Researcher: Which surface of the target does the binder cover?

Modeller: The target is a nitroreductase TM1586 domain-containing protein from Lachnospiraceae. The binder, a nanobody, covers one face of a helix, the loop after it and a nearby strand. All structures and binding outcomes here are computed, not measured.

Researcher: The target sequence is: MVFSKKIYLSPDIKKDYRKYMRSLKMNKSGFLLYLVVFLEGENSLSLVHNSIFLNNYRKSDALIVGLALGKKAGINLIGNIVEDTYKKRNDFEYYSFFKSEEA

The starting nanobody, numbered sequentially rather than by an antibody scheme, is: QVQLQESGGGLVQAGGSLRLSCTTSGLTFSLYILSWFRQAPGEEREFVGAIFSSGSFTDYADSVKGRFTISRDNAKNTFYLQMNSLKTEDTAVYYCAARPPSAGRPRTGYDYWGQGTQVTVSS

In the binder's CDR2, S54 hydrogen-bonds to the target's E83. What is S to K at position 54 likely to do to binding?

Modeller: Likely nothing. Lysine hydrogen-bonds to the target's N76 and N80 instead, so one polar contact seems to be traded for others of similar value. Serine stays.

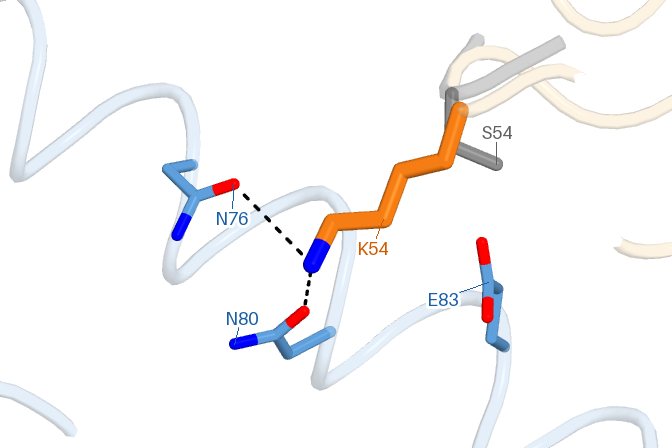
S to K at position 54 beside target N76, N80 and E83, with the old side chain gray, the new one orange and target residues blue. Each close-up shows one of several predicted models, with close polar atoms joined by dashes; a bond that most other predictions lack is treated as absent in the text.

Researcher: Binder I33 in CDR1 rests against target V82 and F92. In CDR3, P106 grazes target D91, F92 and E93, and R107 lies against Y86 and N90. Does combining I to G at 33, P to D at 106 and R to G at 107 affect binding?

Modeller: It seems to: predicted binding weakens sharply, and the binder has no reliable placement. The glycines remove packing and aspartate approaches an acidic loop, but these effects can't be separated.

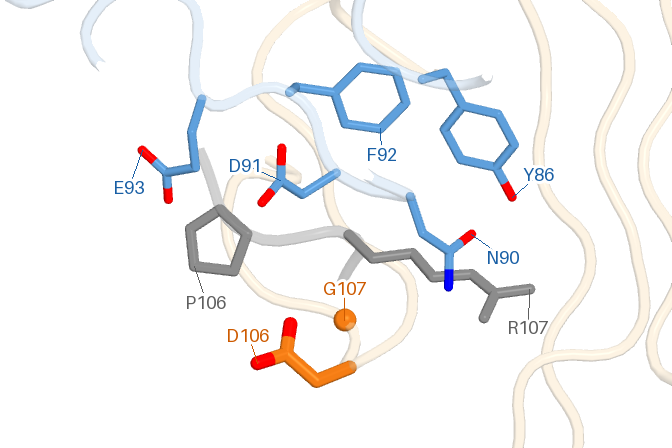
R to G at 107 and P to D at 106, overlaid on the earlier pose, with target Y86, N90, D91, F92 and E93.

Researcher: Binder R105 in CDR3 shares a backbone hydrogen bond with target F92. Does R to S at position 105 give the target a stronger partner?

Modeller: No, a weaker one is predicted, with an uncertain pose. Serine has the same backbone atoms, so that bond alone doesn't explain the loss.

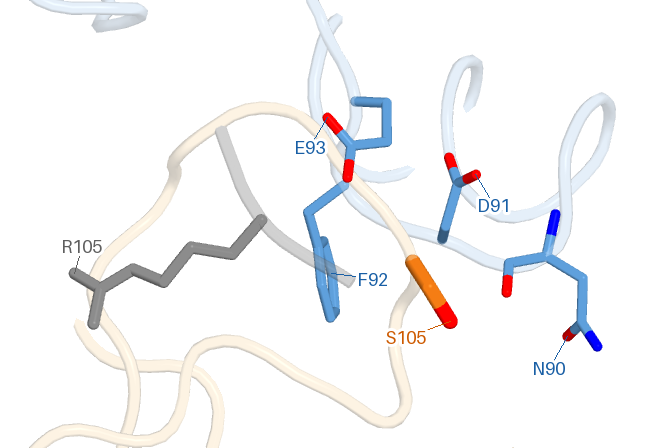
R to S at 105, overlaid on the earlier pose, with target N90, D91, F92 and E93.

Researcher: Binder S102 in CDR3 pairs its backbone with L45 on the target's strand. With S to T at position 102, is binding less or more avid?

Modeller: More avid, by prediction. Threonine keeps the backbone bond and adds packing against L45. Its extra methyl group and its preference for extended backbones plausibly suit this site. This becomes the best design so far.

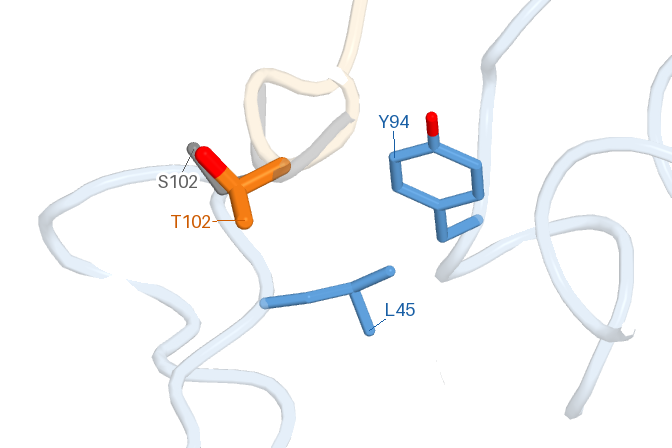
S to T at 102, with target L45 and Y94.

Researcher: Next door, binder P101 now contacts target I78, and its backbone hydrogen-bonds to Y94. Is the interaction likely to be reinforced by P to S at position 101?

Modeller: Yes, likely reinforced, and greatly. Serine keeps the Y94 bond and sits against V82 instead of I78. That swap hardly explains so large a gain, though removing proline's ring may let the loop settle better. The mutation is carried forward with T102.

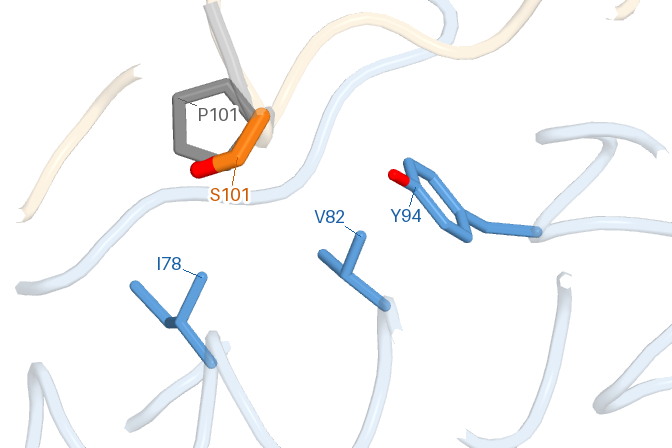
P to S at 101, with target I78, V82 and Y94.

Researcher: Binder R105 still has its backbone bond to target F92. Would R to D at position 105 count as affinity-maturing?

Modeller: No, it erodes predicted affinity. The bond is lost, and aspartate only brushes the target's N43, F92 and E93. The loop may shift in this setting, so arginine stays.

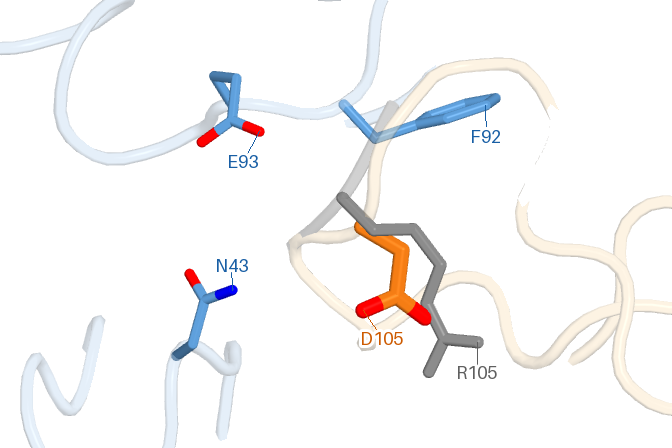
R to D at 105, with target N43, F92 and E93.

Researcher: Binder R99, early in CDR3, leans on target F92. What is R to Y at position 99 likely to do?

Modeller: Likely diminish binding. Tyrosine still contacts F92, but binder R107 loses its contact with target N90. The rigid ring may displace another part of CDR3.

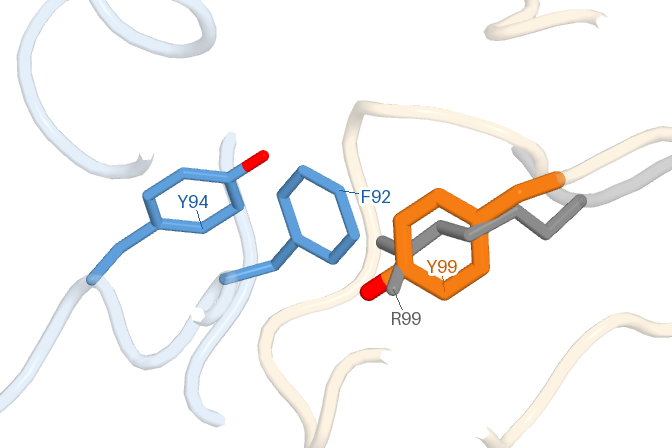
R to Y at 99, with target F92 and Y94.

Researcher: Binder S53 in CDR2 skims target G79, G104 in CDR3 hydrogen-bonds through its backbone to N43, and P106 grazes D91 to E93. Does combining S to W at 53, G to F at 104 and P to E at 106 affect binding?

Modeller: It seems to: predicted binding falls steeply, and no dependable pose emerges. Large rings may crowd sites that held small residues, and glutamate may repel the acidic loop, but no single mutation can be blamed.

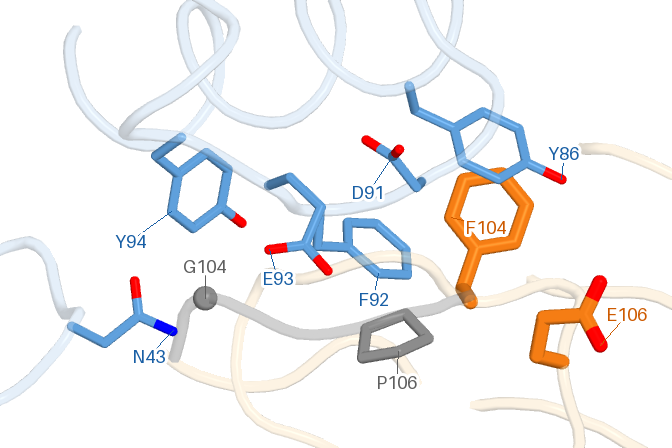
G to F at 104 and P to E at 106, overlaid on the earlier pose, with target N43, Y86, D91, F92, E93 and Y94.

Researcher: Given binder P106's light contact with target D91, F92 and E93, does P to K at position 106 make a stronger partner?

Modeller: No, an equivalent one is predicted. Lysine touches the same residues just as lightly, so a positive charge near these acids doesn't guarantee a useful pairing. Proline stays.

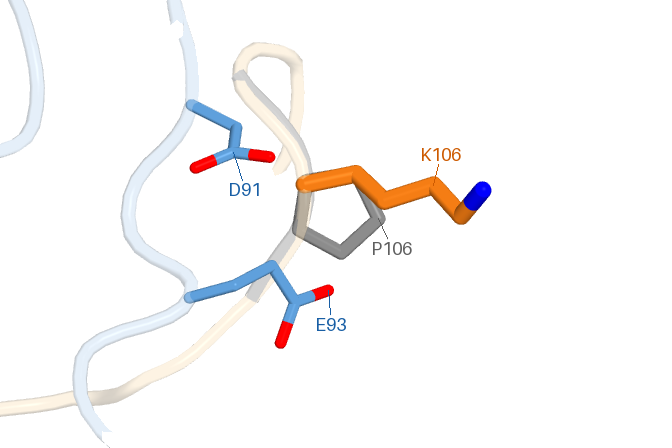
P to K at 106, with target D91 and E93.

Researcher: Binder I33 now contacts target F92, S101 meets V82 and bonds to Y94, and R107 lies against Y86 and N90. With I to Y at 33, S to M at 101 and R to N at 107, is binding less or more avid?

Modeller: Far less avid, by prediction, and the placement is uncertain. The larger side chains at 33 and 101 may overfill the space around V82 and F92, though the mutation at 107 could also contribute.

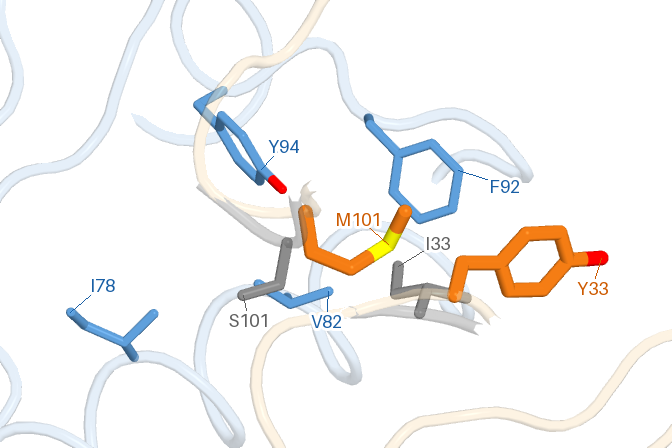
S to M at 101 and I to Y at 33, with target I78, V82, F92 and Y94.

Researcher: Binder F52 in CDR2 nestles among target V82, E83, Y86 and F92. Is the interaction likely to be reinforced by F to S at position 52?

Modeller: No, likely undermined, and badly. Serine holds no lasting contact. Binder F57 also loses target K87, and binder R107 loses N90. The ring appears to fill a hydrophobic hollow and steady the surrounding interface.

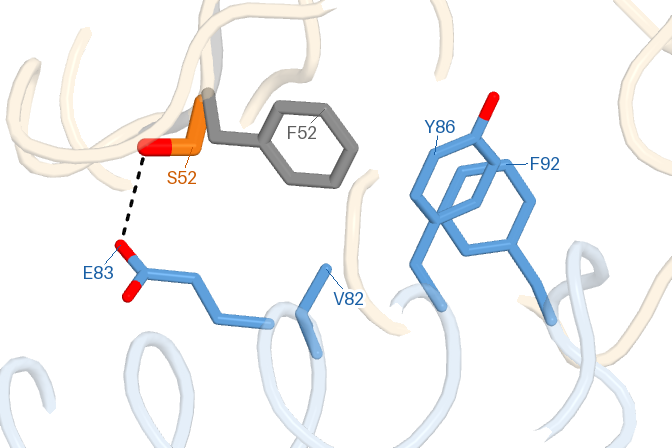
F to S at 52, with target V82, E83, Y86 and F92.

Researcher: Binder F57, also in CDR2, covers target E83, Y86 and K87. Would F to I at position 57 mature affinity?

Modeller: No, predicted affinity drops sharply. Isoleucine reaches only E83. It is hydrophobic too, but probably lacks the breadth and flat face needed to span this stretch of helix.

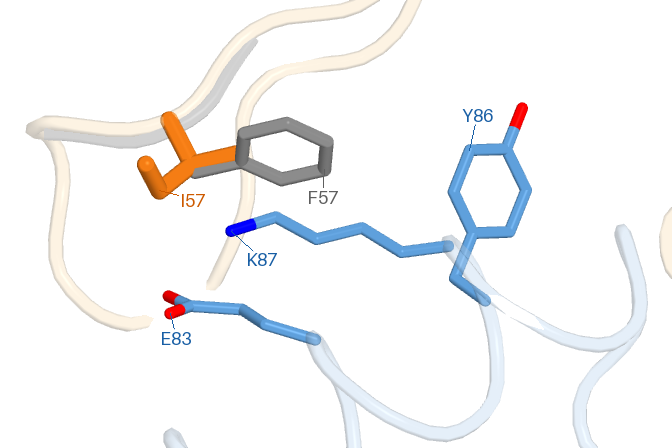
F to I at 57, with target E83, Y86 and K87.

Researcher: Back at binder R105, with its backbone bond to target F92, what is R to N at position 105 likely to do?

Modeller: Likely diminish binding a great deal, and the pose becomes unreliable. The contacts don't explain why asparagine fares so poorly.

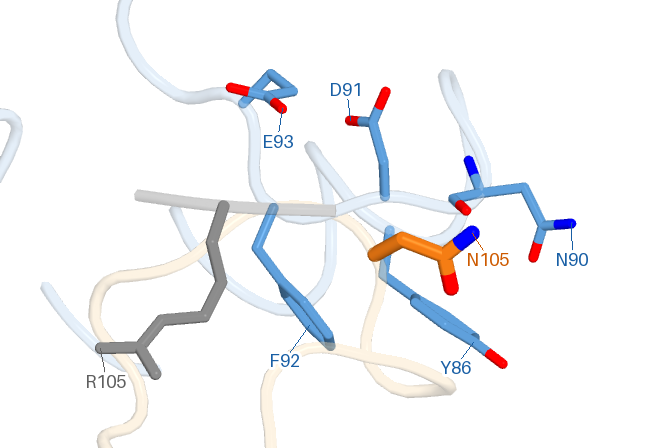
R to N at 105, overlaid on the earlier pose, with target Y86, N90, D91, F92 and E93.

Researcher: Binder F57 spans target E83, Y86 and K87. Does F to R at position 57 affect binding?

Modeller: It seems to: predicted binding weakens. Arginine contacts only E83, without a salt bridge. As with isoleucine, Y86 and K87 are lost, which suggests that the ring's shape matters.

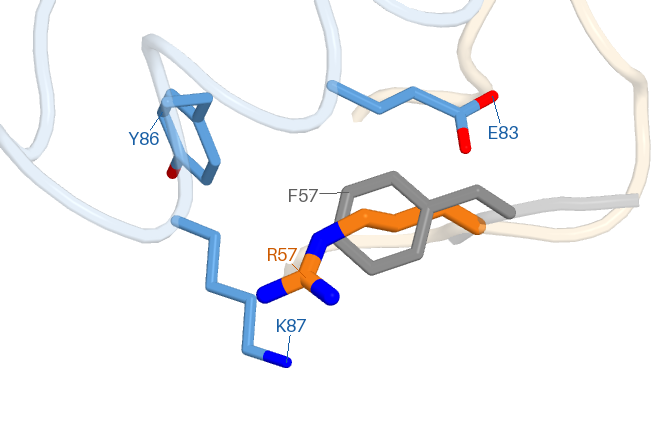
F to R at 57, with target E83, Y86 and K87.

Researcher: Binder S30 in CDR1 brushes target I75, S54 bonds to E83, and R99 leans on F92. Do S to G at 30, S to Y at 54 and R to E at 99 together make a stronger partner?

Modeller: No, a much weaker one is predicted, without a trustworthy pose. Reversing the charge at 99 near an acidic target surface may hurt, but these mutations aren't tested separately.

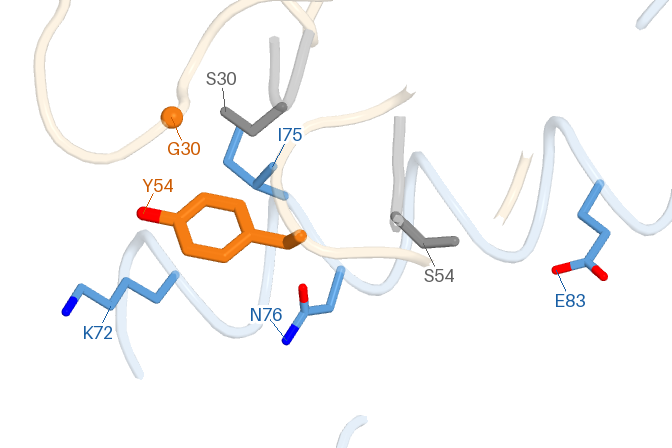
S to Y at 54 and S to G at 30, with target K72, I75, N76 and E83.

Researcher: Binder F52 sits among target V82, E83, Y86 and F92, S53 skims G79, and S54 bonds to E83. With F to M at 52, S to R at 53 and S to F at 54, is binding less or more avid?

Modeller: Less avid, by prediction. R53 forms a salt bridge with target E83, hydrogen-bonds to N76 and N80, and lies against G79, while F54 meets I75. But M52 keeps only Y86 and F92, and the bond from position 54 is gone. The new contacts apparently don't repay those losses.

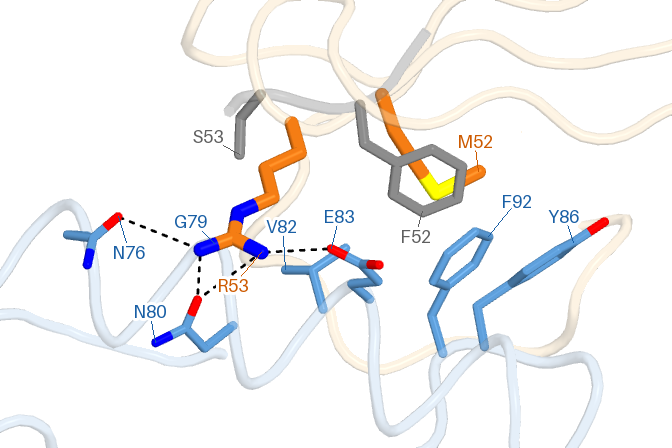
F to M at 52 and S to R at 53, with target N76, G79, N80, V82, E83, Y86 and F92.

Researcher: Binder I33 rests on target F92. Is the interaction likely to be reinforced by I to G at position 33 alone?

Modeller: No, likely undermined severely, with no settled pose. Glycine probably leaves a gap beside F92 and may loosen the binder's own structure. This mutation could by itself account for the earlier loss in the triple variant containing it.

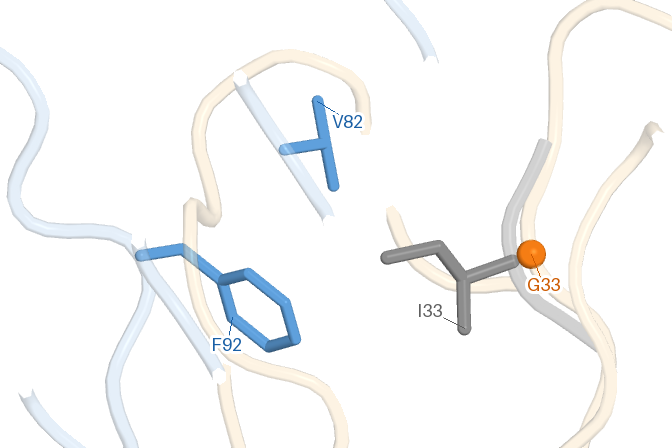
I to G at 33, overlaid on the earlier pose, with target V82 and F92.

Researcher: In CDR3, binder A103 grazes target N43, S44, F92 and Y94, R105 bonds to the F92 backbone, and R107 lies against Y86 and N90. Would A to R at 103, R to D at 105 and R to K at 107 together mature affinity?

Modeller: Yes, predicted affinity improves, giving a new best design so far. R103 touches the same residues lightly, D105 keeps the backbone bond, and K107 has no persistent contact. Binder P106 now settles against target E93, and binder T108 against F92, suggesting that the loop reseats. Aspartate at 105 is unfavorable alone, so its effect evidently depends on its neighbors. All three mutations are carried forward.

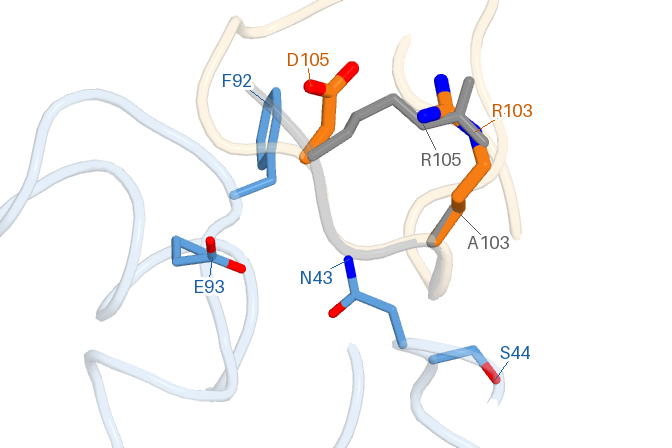
R to D at 105 and A to R at 103, with target N43, S44, F92 and E93.

Researcher: Binder F57 still covers target E83, Y86 and K87. What is F to Y at position 57 likely to do?

Modeller: Likely nothing. Tyrosine keeps all those contacts, consistent with a need for an aromatic ring, and its hydroxyl adds no evident benefit. Phenylalanine stays.

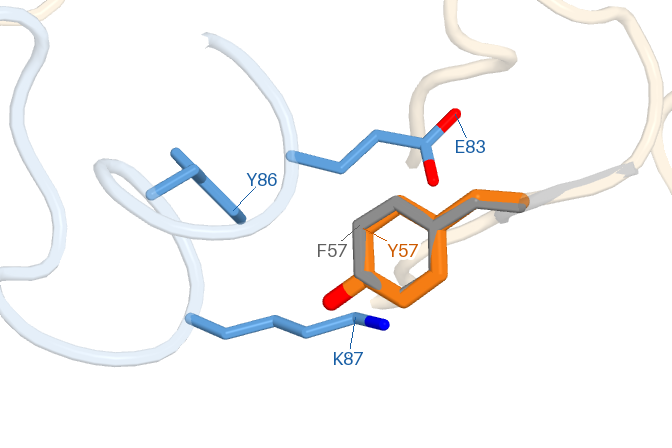
F to Y at 57, with target E83, Y86 and K87.

Researcher: Which design is best overall?

Modeller: The one carrying S101, T102, R103, D105 and K107. It is predicted to bind far better than the start, with a confidently modelled interface. Its sequence is: QVQLQESGGGLVQAGGSLRLSCTTSGLTFSLYILSWFRQAPGEEREFVGAIFSSGSFTDYADSVKGRFTISRDNAKNTFYLQMNSLKTEDTAVYYCAARPSTRGDPKTGYDYWGQGTQVTVSS

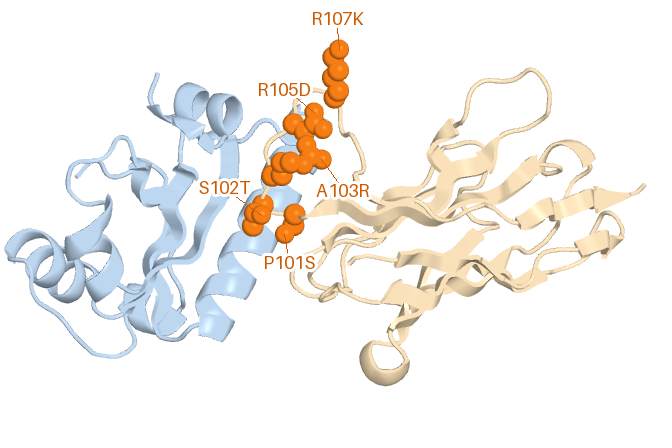
The whole final complex, with the target pale blue, the binder pale orange and side chains that differ from the start as orange spheres.

Researcher: What does this target want from a binder?

Modeller: The predictions favor a hydrophobic core over the target's V82, Y86 and F92, with isoleucine at binder position 33, phenylalanine at 52, and phenylalanine or tyrosine at 57. Around it, binder L31 meets target I75, S54 and D59 hydrogen-bond to E83 and Y86, and R99 leans on F92.

CDR3 holds on largely through backbone bonds, from binder positions 101, 102, 104 and 105 to target Y94, L45, N43 and F92 respectively. The predictions favor small serine at 101 and branched threonine at 102, with glycine retained at 104 and R103, D105 and K107 taken as a set. Lysine is tolerated at 54 and 106 without gain. They argue against stripping the side chains at 33 or 52, losing the ring at 57, placing tyrosine at 99, or swapping arginine at 105 for a short polar residue on its own.